Tuning an antibody Fv against an Escherichia tail fiber assembly protein

A helical tyrosine, its ring able both to stack and to hydrogen-bond, is the most distinctive residue of the site explored here. The target is a tail fiber assembly protein from Escherichia, possibly just one domain of it.

Target sequence: MMKYLYVNNLAYPYELQSLYVEKGEWPEEKGVDIDEVIFREYFYDTPPEGKYRCVGEDGLPAWADIPPPTREEQIASAETKKQQLINQANEYINSKQWPGKAAIGRL

Starting Fv: VH: QVQLVESGGGVVQPGRSLRLSCAASGFTFRSYNMHWVRQAPGKGLEWVAVISNIGDQKSYIESVKGRFTISRDNSKNTLYLQMNSLRVEDTAVYYCALLPFGFRGKDDNWGQGTLVTVSS VL: DVVMTQSPLSLAVTLGQPASISCRSTQSRLLDFLKKYLNWFQQRPGQSPRRLIYKEGNLDSGVPDRFSGSESGTDFTLKISRVEAEDVGLYYCMQDFQLRPTFGQGTKVEIK

Predicted structure:
């Protein structure tokens, strides 16, 4: 039994259609109907390792491979992380030096 | 070990903007959806926004639509929240959160939070 | 958005006694649909939240077995079989259907 409208890589349950329509959020685009089995695999269950959900060529959900980062991206990420850790250490030190300012905040 | 560290909070006047950042490490950041959750002083948790692992899908709580933008840079393992047209009711501690299905035995992870105070 | 309502909002419990917190949607028909997506979170004083129970009543790793989640009629219930001092804090239900999560307003648990 077809229980969901799949469009724009999202699933909309027909059981809740009236709520979506009331809010103007039911999709206007054409899509495909999917059953509970397809919904459970792509929207409920944990994705397969290294995969993300995409719209397949048939308009149904499909799994695609997440590309690994390039070496340049890995180097850029490490440099950014180093600077973010320095900035966060400075922010933490500043928050400890002004306890009254953080009286309603968290440590 | 998973680590999430927020930054960019502060005190601002209504109508101003802030950009929050969350540095992520200890897991494959680009594989997971990421969330912002806020907690006003003395109040409960309020989910704010989510972004899908590759950034192609975003969702917001109604009160921030059109004012806040969630984004991510997977090459920098960083999650962002651009907060424009800030209001007093946006005052809260903002958490960066990993809320996975199946991540490392399905454990969640949260940062320590960053305080945003909007006052005139 | 789906509104999740908790009851009670505050609960004072004697050490070693049970505690029970209810969560429901304001739209009663949604509870049968939402039971697949319900989670429970704990926030101890001064700490970030942590998940205790995820989808369909599963206990997260490292969470003591005195915690359990169940469905009773149209309500979802978090139970603590024997409250300990470390259980003081705020508790939230949360549904996470399809990238649109919402939290309940929270329940404060105290030792009386």
């Amino acid at each position: 039994m077809m229980k969901y409208l799949y469009v724009n890589n999202l699933a909309y349950p027909y059981e809740l259609q009236s709520l979506y329509v009331e809010k103007g959020e039911w999709p206007e685009e054409k899509g495909v109907d999917i059953d509970e089995v397809i919904f459970r695999e792509y929207f409920y269950d944990t994705p397969p390792e290294g995969k993300y959900r995409c719209v397949g060529e048939d308009g149904l959900p499909a799994w695609a491979d997440i590309p690994p980062p390039t070496r340049e991206e890995q180097i850029a990420s490490a440099e950014t992380k180093k600077q973010q850790l320095i900035n966060q250490a400075n922010e933490y030190i500043n928050s400890k030096q002004w306890p009254g300012k953080a009286a309603i905040g968290r440590l | 070990q998973v680590q999430l560290v927020e930054s960019g909070g502060g005190v601002v006047q209504p109508g101003r903007s802030l950009r929050l950042s969350c540095a992520a490490s200890g897991f494959t950041f680009r594989s997971y959806n990421m969330h912002w959750v806020r907690q006003a002083p003395g109040k409960g948790l309020e989910w704010v926004a989510v972004i899908s692992n590759i950034g192609d899908q975003k969702s917001y709580i109604e009160s921030v639509k059109g004012r806040f933008t969630i984004s991510r840079d997977n090459s920098k393992n960083t999650l962002y929240l651009q907060m424009n047209s800030l209001r007093v009711e946006d005052t809260a501690v903002y958490y960066c959160a990993l809320l996975p299905f199946g991540f490392r035995g399905k454990d969640d992870n949260w940062g320590q939070g960053t305080l945003v105070t909007v006052s005139s | 958005d789906v509104v999740m309502t908790q009851s009670p909002l505050s609960l004072a419990v004697t050490l070693g006694q049970p505690a029970s917190i209810s969560c429901r949607s304001t739209q009663s028909r949604l509870l049968d649909f939402l039971k697949k997506y319900l989670n429970w979170f704990q926030q101890r004083p001064g700490q970030s939240p942590r998940r205790l129970i995820y989808k369909e009543g599963n206990l997260d790793s490292g969470v003591p077995d005195r915690f359990s989640g169940s469905e009773s009629g149209t309500d979802f219930t978090l139970k603590i079989s024997r409250v300990e001092a470390e259980d003081v804090g705020l508790y939230y239900c949360m549904q996470d259907f399809q990238l649109r999560p919402t939290f309940g307003q929270g329940t404060k648990v105290e030792i009386k």

Numbering is sequential along each chain, which makes that tyrosine target Y44. Every structure and binding verdict here is a prediction from a modeled interface, not a measurement. Each variant is built on the current lead and compared with it, beginning with the starting Fv, which the model cannot place reliably on the target.

1. Heavy Q57→E puts a negative charge in CDR-H2, where the glutamine has no established contacts. The substitution is worth a look, though it is not predicted to move binding. The placement remains uncertain, and the starting Fv stays the current lead.

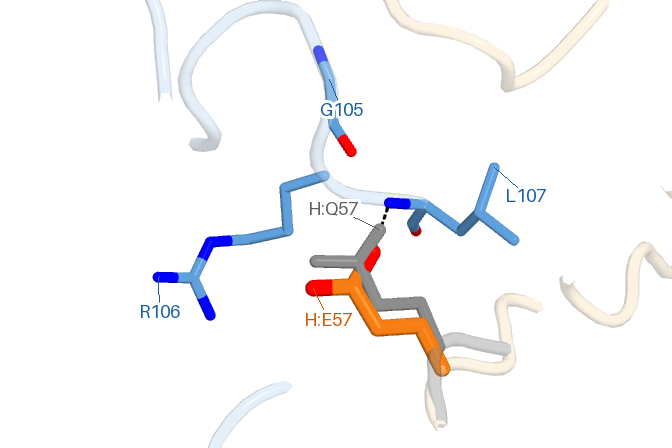
Heavy Q57→E near target G105, R106 and L107, with the old binder laid onto the new pose; old side chains are gray, new ones orange and target residues blue. The close-ups each come from a single predicted structure, whose polar contacts are dashed; the text follows the consensus of the predictions, so the two can differ.

2. Heavy Q57→D/F101→Y and light Y37→V/K55→F alter CDR-H2, H3, L1 and L2, at positions with no known partners yet. When they are applied, contact with the target should weaken. No dependable pose emerges to explain why, and the set is dropped.

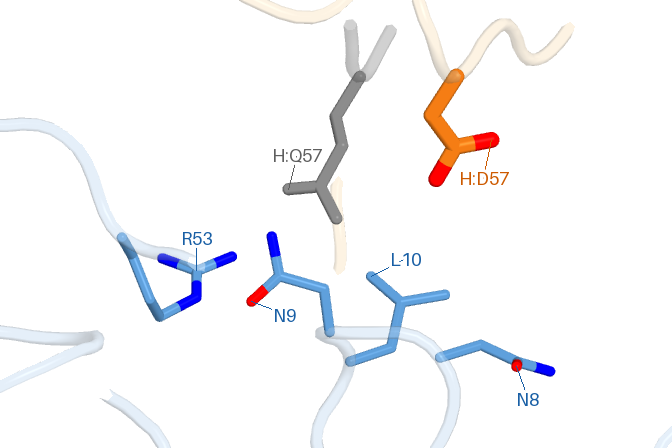
Heavy Q57→D with target N8, N9, L10 and R53.

3. Heavy D56→N removes a CDR-H2 charge that has no assigned partner. The modeled grip neither tightens nor loosens. The Fv still lacks a convincing placement, and the aspartate stays.

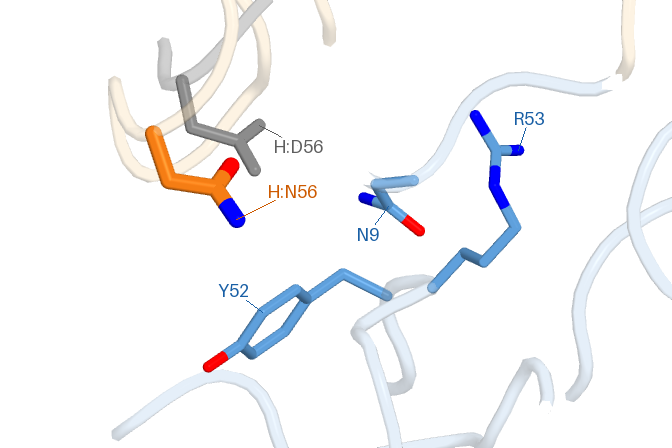
Heavy D56→N with target N9, Y52 and R53.

4. Heavy R30→V trades a long, positive CDR-H1 side chain, its contacts undefined, for a short hydrophobic one. In this binder, the substitution is predicted to reduce binding. With both poses uncertain, contacts offer no explanation, and the arginine is kept.

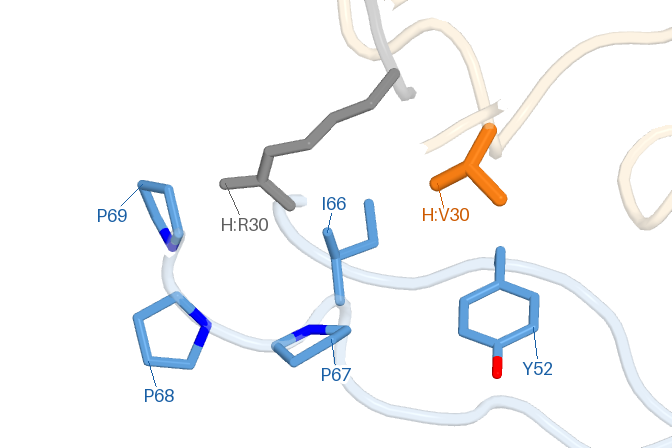
Heavy R30→V with target Y52, I66, P67, P68 and P69.

5. Heavy F103→K/G105→R and light D96→L/R100→L add positive charges to CDR-H3 and replace charges in CDR-L3 with leucines, all at positions without established contacts. Predicted binding under these substitutions is improved, and a credible pose appears. Light L100 rests against target L19, Y20 and K23, while heavy K103 grazes target Y44 and T46. Heavy R105 and light L96 find no lasting partner. Leucine plausibly suits that largely hydrophobic helix face better than an arginine beside the target's lysine, but no single substitution can claim the gain. All four enter the current lead.

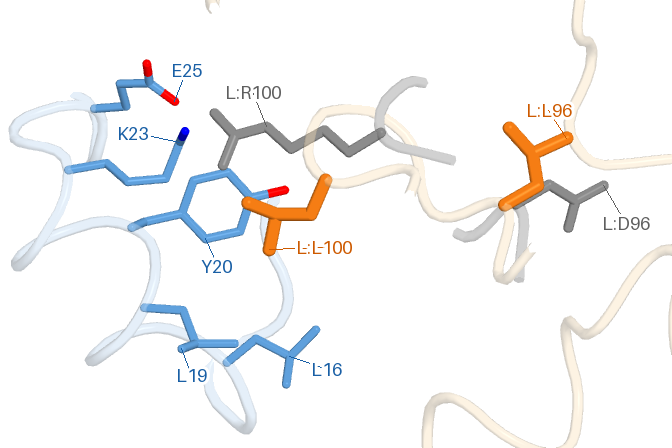
Light R100→L/D96→L with target L16, L19, Y20, K23 and E25.

6. Light L34→E/Y37→G/F97→D/L100→F spans CDR-L1 and L3. L34 has no regular partner, but Y37 lies against target Y44, F97 against target P13, and L100 against target L19, Y20 and K23. The set is worth a look because it is predicted to impair binding. The pose becomes unreliable, perhaps because two contacting rings disappear at once, and the variant is discarded.

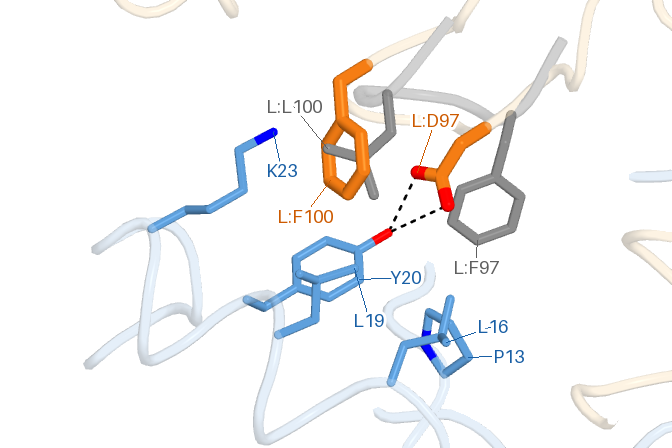
Light L100→F/F97→D with target P13, L16, L19, Y20 and K23.

7. Heavy N33→D charges a CDR-H1 position that makes no consistent contact. When it is applied, binding should persist about unchanged. The aspartate also lacks a partner, which may explain the indifference, although heavy R30 now meets target I66. The current lead stands.

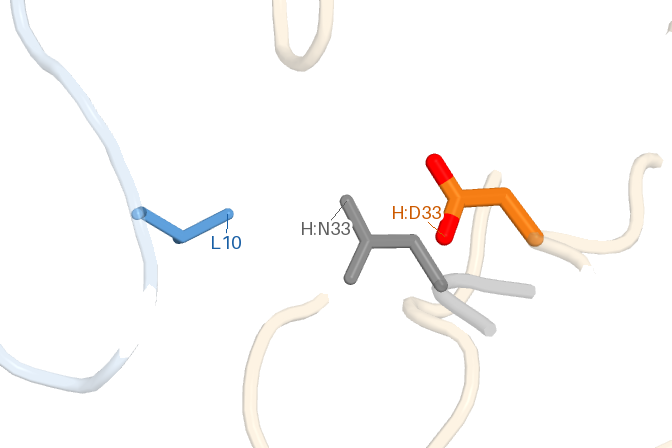
Heavy N33→D with target L10.

8. Heavy N33→R/G102→W and light L30→M/F33→G alter CDR-H1, H3 and L1. Heavy N33 is unengaged and G102 skims target Y44; light L30 touches target L16 and L19, and light F33 covers target P13, E15 and L16. The predicted grip loosens sharply, and the model can no longer settle on a pose. Losing the phenylalanine ring or crowding in a tryptophan could each contribute. None is kept.

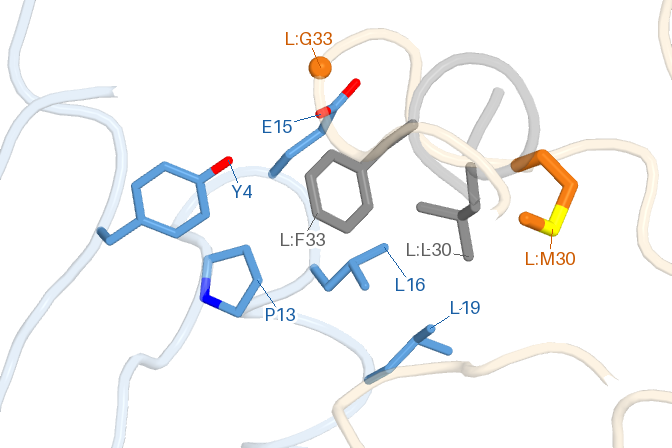
Light F33→G/L30→M with target Y4, P13, E15, L16 and L19, the variant laid onto the earlier design's pose.

9. Heavy K58→H replaces a CDR-H2 lysine that has no stable hold on the target. In this binder, it is not expected to alter binding. The histidine is equally idle, and a new contact between heavy S75 and target E73 brings no clear benefit. The lysine remains.

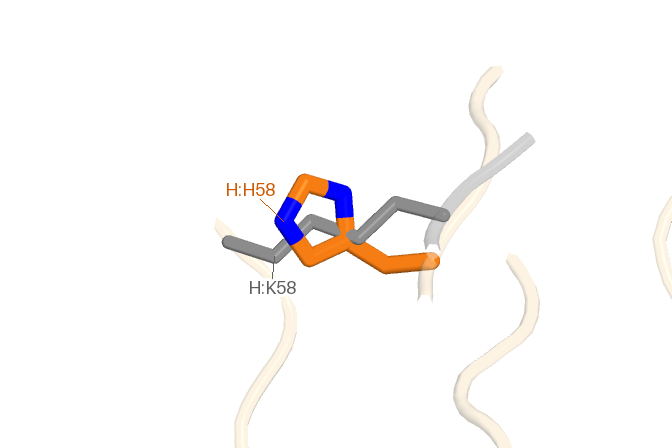
Heavy K58→H, with no target residue close enough to draw.

10. Light L100→Q makes polar the CDR-L3 side chain that lies along target L19, Y20 and K23. Modeled binding is preserved. The pose shifts, glutamine retains only target Y20, and light K36 reaches target Y44, possibly compensating. Leucine therefore seems dispensable here, though it stays in the current lead.

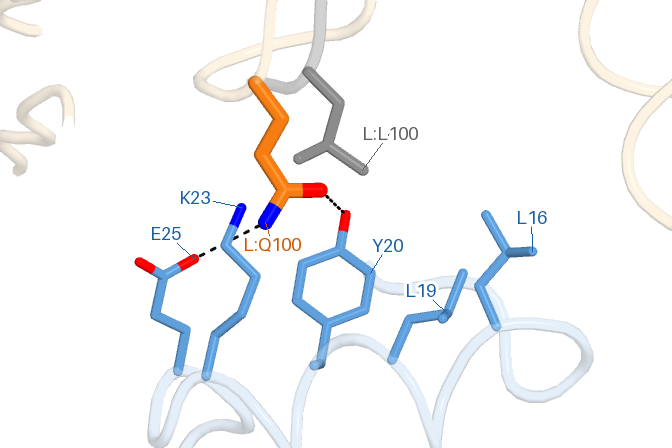
Light L100→Q with target L16, L19, Y20, K23 and E25.

11. Heavy S31→T adds a methyl group to a CDR-H1 serine that only brushes target Y52. It is worth a look because it is predicted to improve binding greatly. Threonine sits firmly against that tyrosine, and as the pose shifts, heavy framework S25 meets target K81 and heavy N77 hydrogen-bonds to the backbone of target E73. The methyl probably fills a small gap beside the ring, with the repositioning adding to the gain. This variant becomes the current lead.

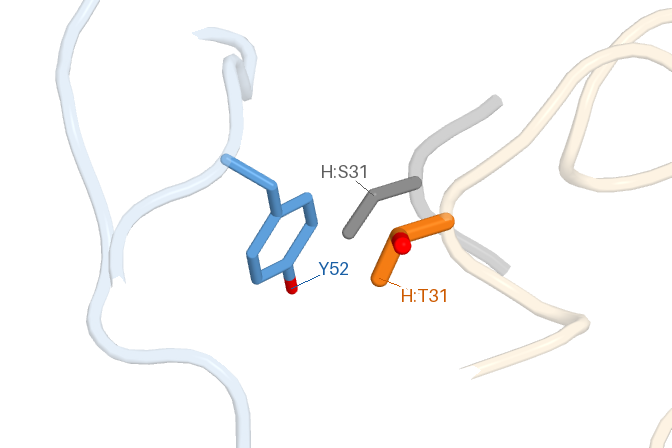
Heavy S31→T with target Y52.

12. Heavy L99→M and light R29→S/E56→D/L100→R touch CDR-H3 and all three light loops. Heavy L99 is unengaged; light R29 hydrogen-bonds to target S18, light E56 does so to target Y44, and light L100 contacts target Y20 and K23. When the set is applied, binding should weaken markedly. Light D56 still bonds to Y44 and R100 forms a salt bridge with target E25, but S29 merely grazes target E15, and heavy M99 finds nothing. Heavy K65 loses its bond to the target K23 backbone, and light L30 leaves target L19. The salt bridge apparently cannot offset the losses, and the set is rejected.

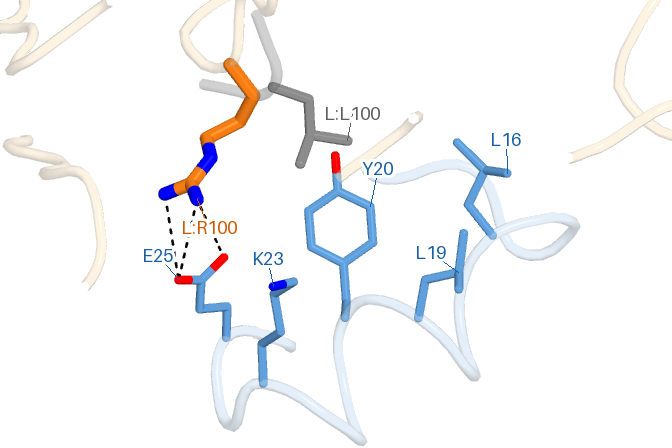
Light L100→R with target L16, L19, Y20, K23 and E25.

13. Light Q98→F replaces a CDR-L3 glutamine that touches target L10 and hydrogen-bonds to the backbone of target A11. The computed grip loosens considerably. In a shifted pose, the ring lies against target L16, L19 and Y20. Despite further new packing nearby, heavy S25 leaves target S77 and K81, and heavy S59 loses its bond to target E25. Glutamine likely fixes the loop against the target's strand through a bond phenylalanine's side chain cannot make. It is retained.

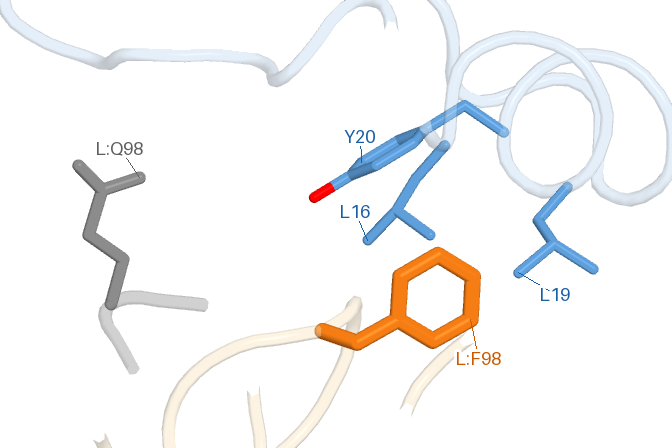
Light Q98→F with target L16, L19 and Y20, the old binder laid onto the new pose.

14. Light E56→D shortens the CDR-L2 acid that hydrogen-bonds to target Y44. In this binder, it leaves predicted binding much the same. Aspartate hardly reaches the tyrosine, and light K55 loses its bond to that residue's backbone, but heavy K103 moves against it. Contacts around Y44 seem partly interchangeable. The glutamate stays.

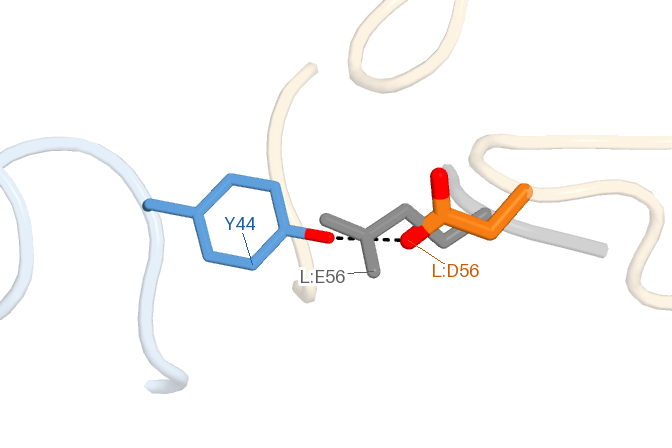
Light E56→D with target Y44.

15. Heavy D56→N and light R29→S/K35→Y/Q98→M alter CDR-H2, L1 and L3. Heavy D56 skims target N8, light R29 bonds to target S18, light K35 is free, and light Q98 holds target L10 and A11. Predicted binding is impaired. Heavy N56 settles against N8, light S29 brushes target E15, and Y35 stays free. Light M98 touches target A11 and F43 and bonds through its backbone to target Y20. The A11 hydrogen bond is gone again, a plausible contributor alongside lost packing at target L10 and L19. The set is dropped.

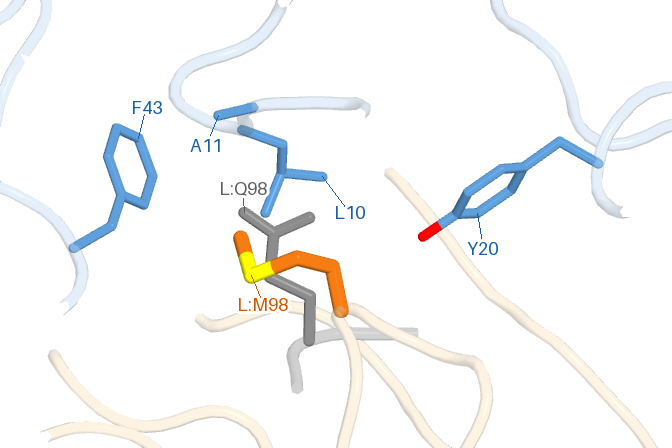
Light Q98→M with target L10, A11, Y20 and F43.

16. Light P101→V replaces a CDR-L3 proline with no sustained target contact. It is worth a look because it is expected to improve binding. Valine has no partner either, yet light Q98 gains target F43 and heavy R30 gains target E73, while light R29 and Y37 release target S18 and F39, respectively. The effect seems indirect, perhaps from a less constrained loop. This is the new current lead.

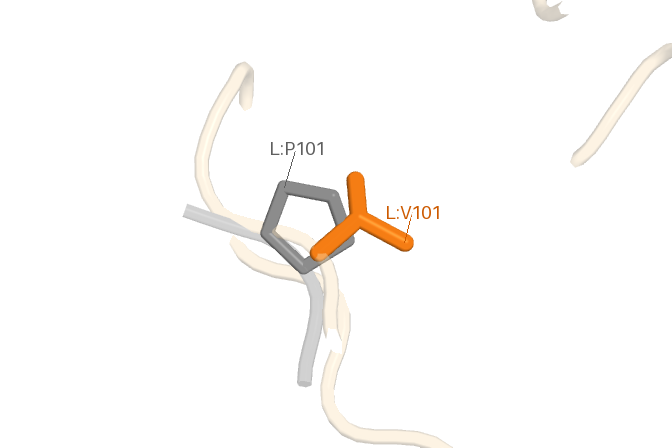
Light P101→V, with no target residue close enough to draw.

17. Heavy D56→G/K58→T and light L96→G/L100→S shrink side chains in CDR-H2 and L3. Heavy D56 and K58 lightly touch target N8 and E25, respectively; light L96 is unengaged, and L100 spans target L19, Y20 and K23. When they are applied, binding should weaken. Only S100 still reaches the target, just grazing K23, while heavy R30 and light F97 lose packing with target E73 and P13. Thinner packing and looser loops may share the blame. The current lead is unchanged.

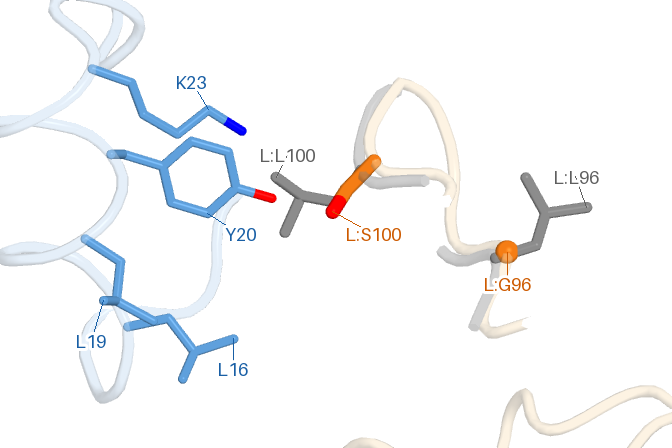
Light L100→S/L96→G with target L16, L19, Y20 and K23.

18. Heavy T28→W enlarges a CDR-H1 residue that rests on target I66. The predicted grip loosens. Tryptophan keeps I66, adds target G50 and hydrogen-bonds to target E49, but the pose shifts. Heavy R30 loses its packing and salt bridge with target E73, and heavy N77 its bond to that backbone. The bulky ring probably displaces more valuable contacts than it adds, and threonine stays.

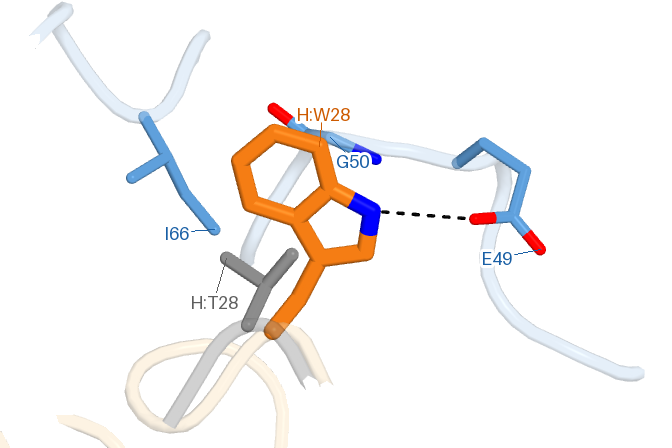
Heavy T28→W with target E49, G50 and I66, the old binder laid onto the new pose.

The best design is variant 16, carrying heavy S31→T/F103→K/G105→R and light D96→L/R100→L/P101→V. Its modeled interface is confident, and its predicted binding far exceeds that of the start.

Final Fv: VH: QVQLVESGGGVVQPGRSLRLSCAASGFTFRTYNMHWVRQAPGKGLEWVAVISNIGDQKSYIESVKGRFTISRDNSKNTLYLQMNSLRVEDTAVYYCALLPFGKRRKDDNWGQGTLVTVSS VL: DVVMTQSPLSLAVTLGQPASISCRSTQSRLLDFLKKYLNWFQQRPGQSPRRLIYKEGNLDSGVPDRFSGSESGTDFTLKISRVEAEDVGLYYCMQLFQLLVTFGQGTKVEIK

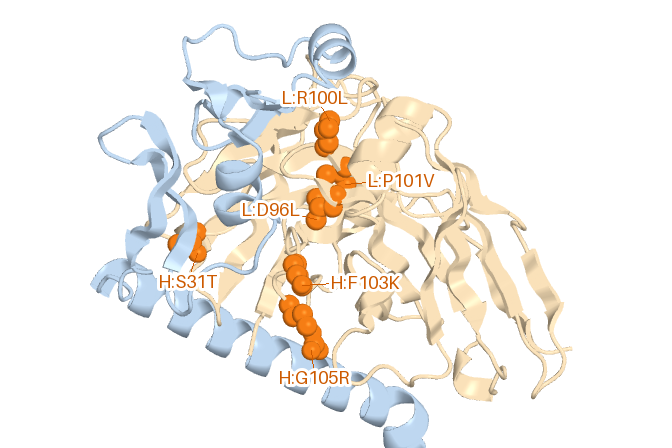
The final complex, with the target pale blue, the binder pale orange and side chains that differ from the start as orange spheres.

On the light chain, the predictions favor glutamine at 98, bonded to the target A11 backbone, and valine over proline at 101. The best model sets hydrophobic light L30, F33, F97 and L100 against target P13, L16, L19, Y20 and F39, although glutamine is tolerated at 100. Light K36, Y37, K55 and E56 surround target Y44, with aspartate acceptable at 56.

On the heavy chain, they favor compact threonines at 31 and 28, against target Y52 and I66. Heavy R30 and N77 hold target E73, and framework residues including S25 lie along the same target helix.

The predictions argue against bulky rings at light 98 or heavy 28 and, less specifically, against combinations that strip the light chain's contacting aromatics. New contacts offer little when they cost the polar bonds that appear to position the Fv.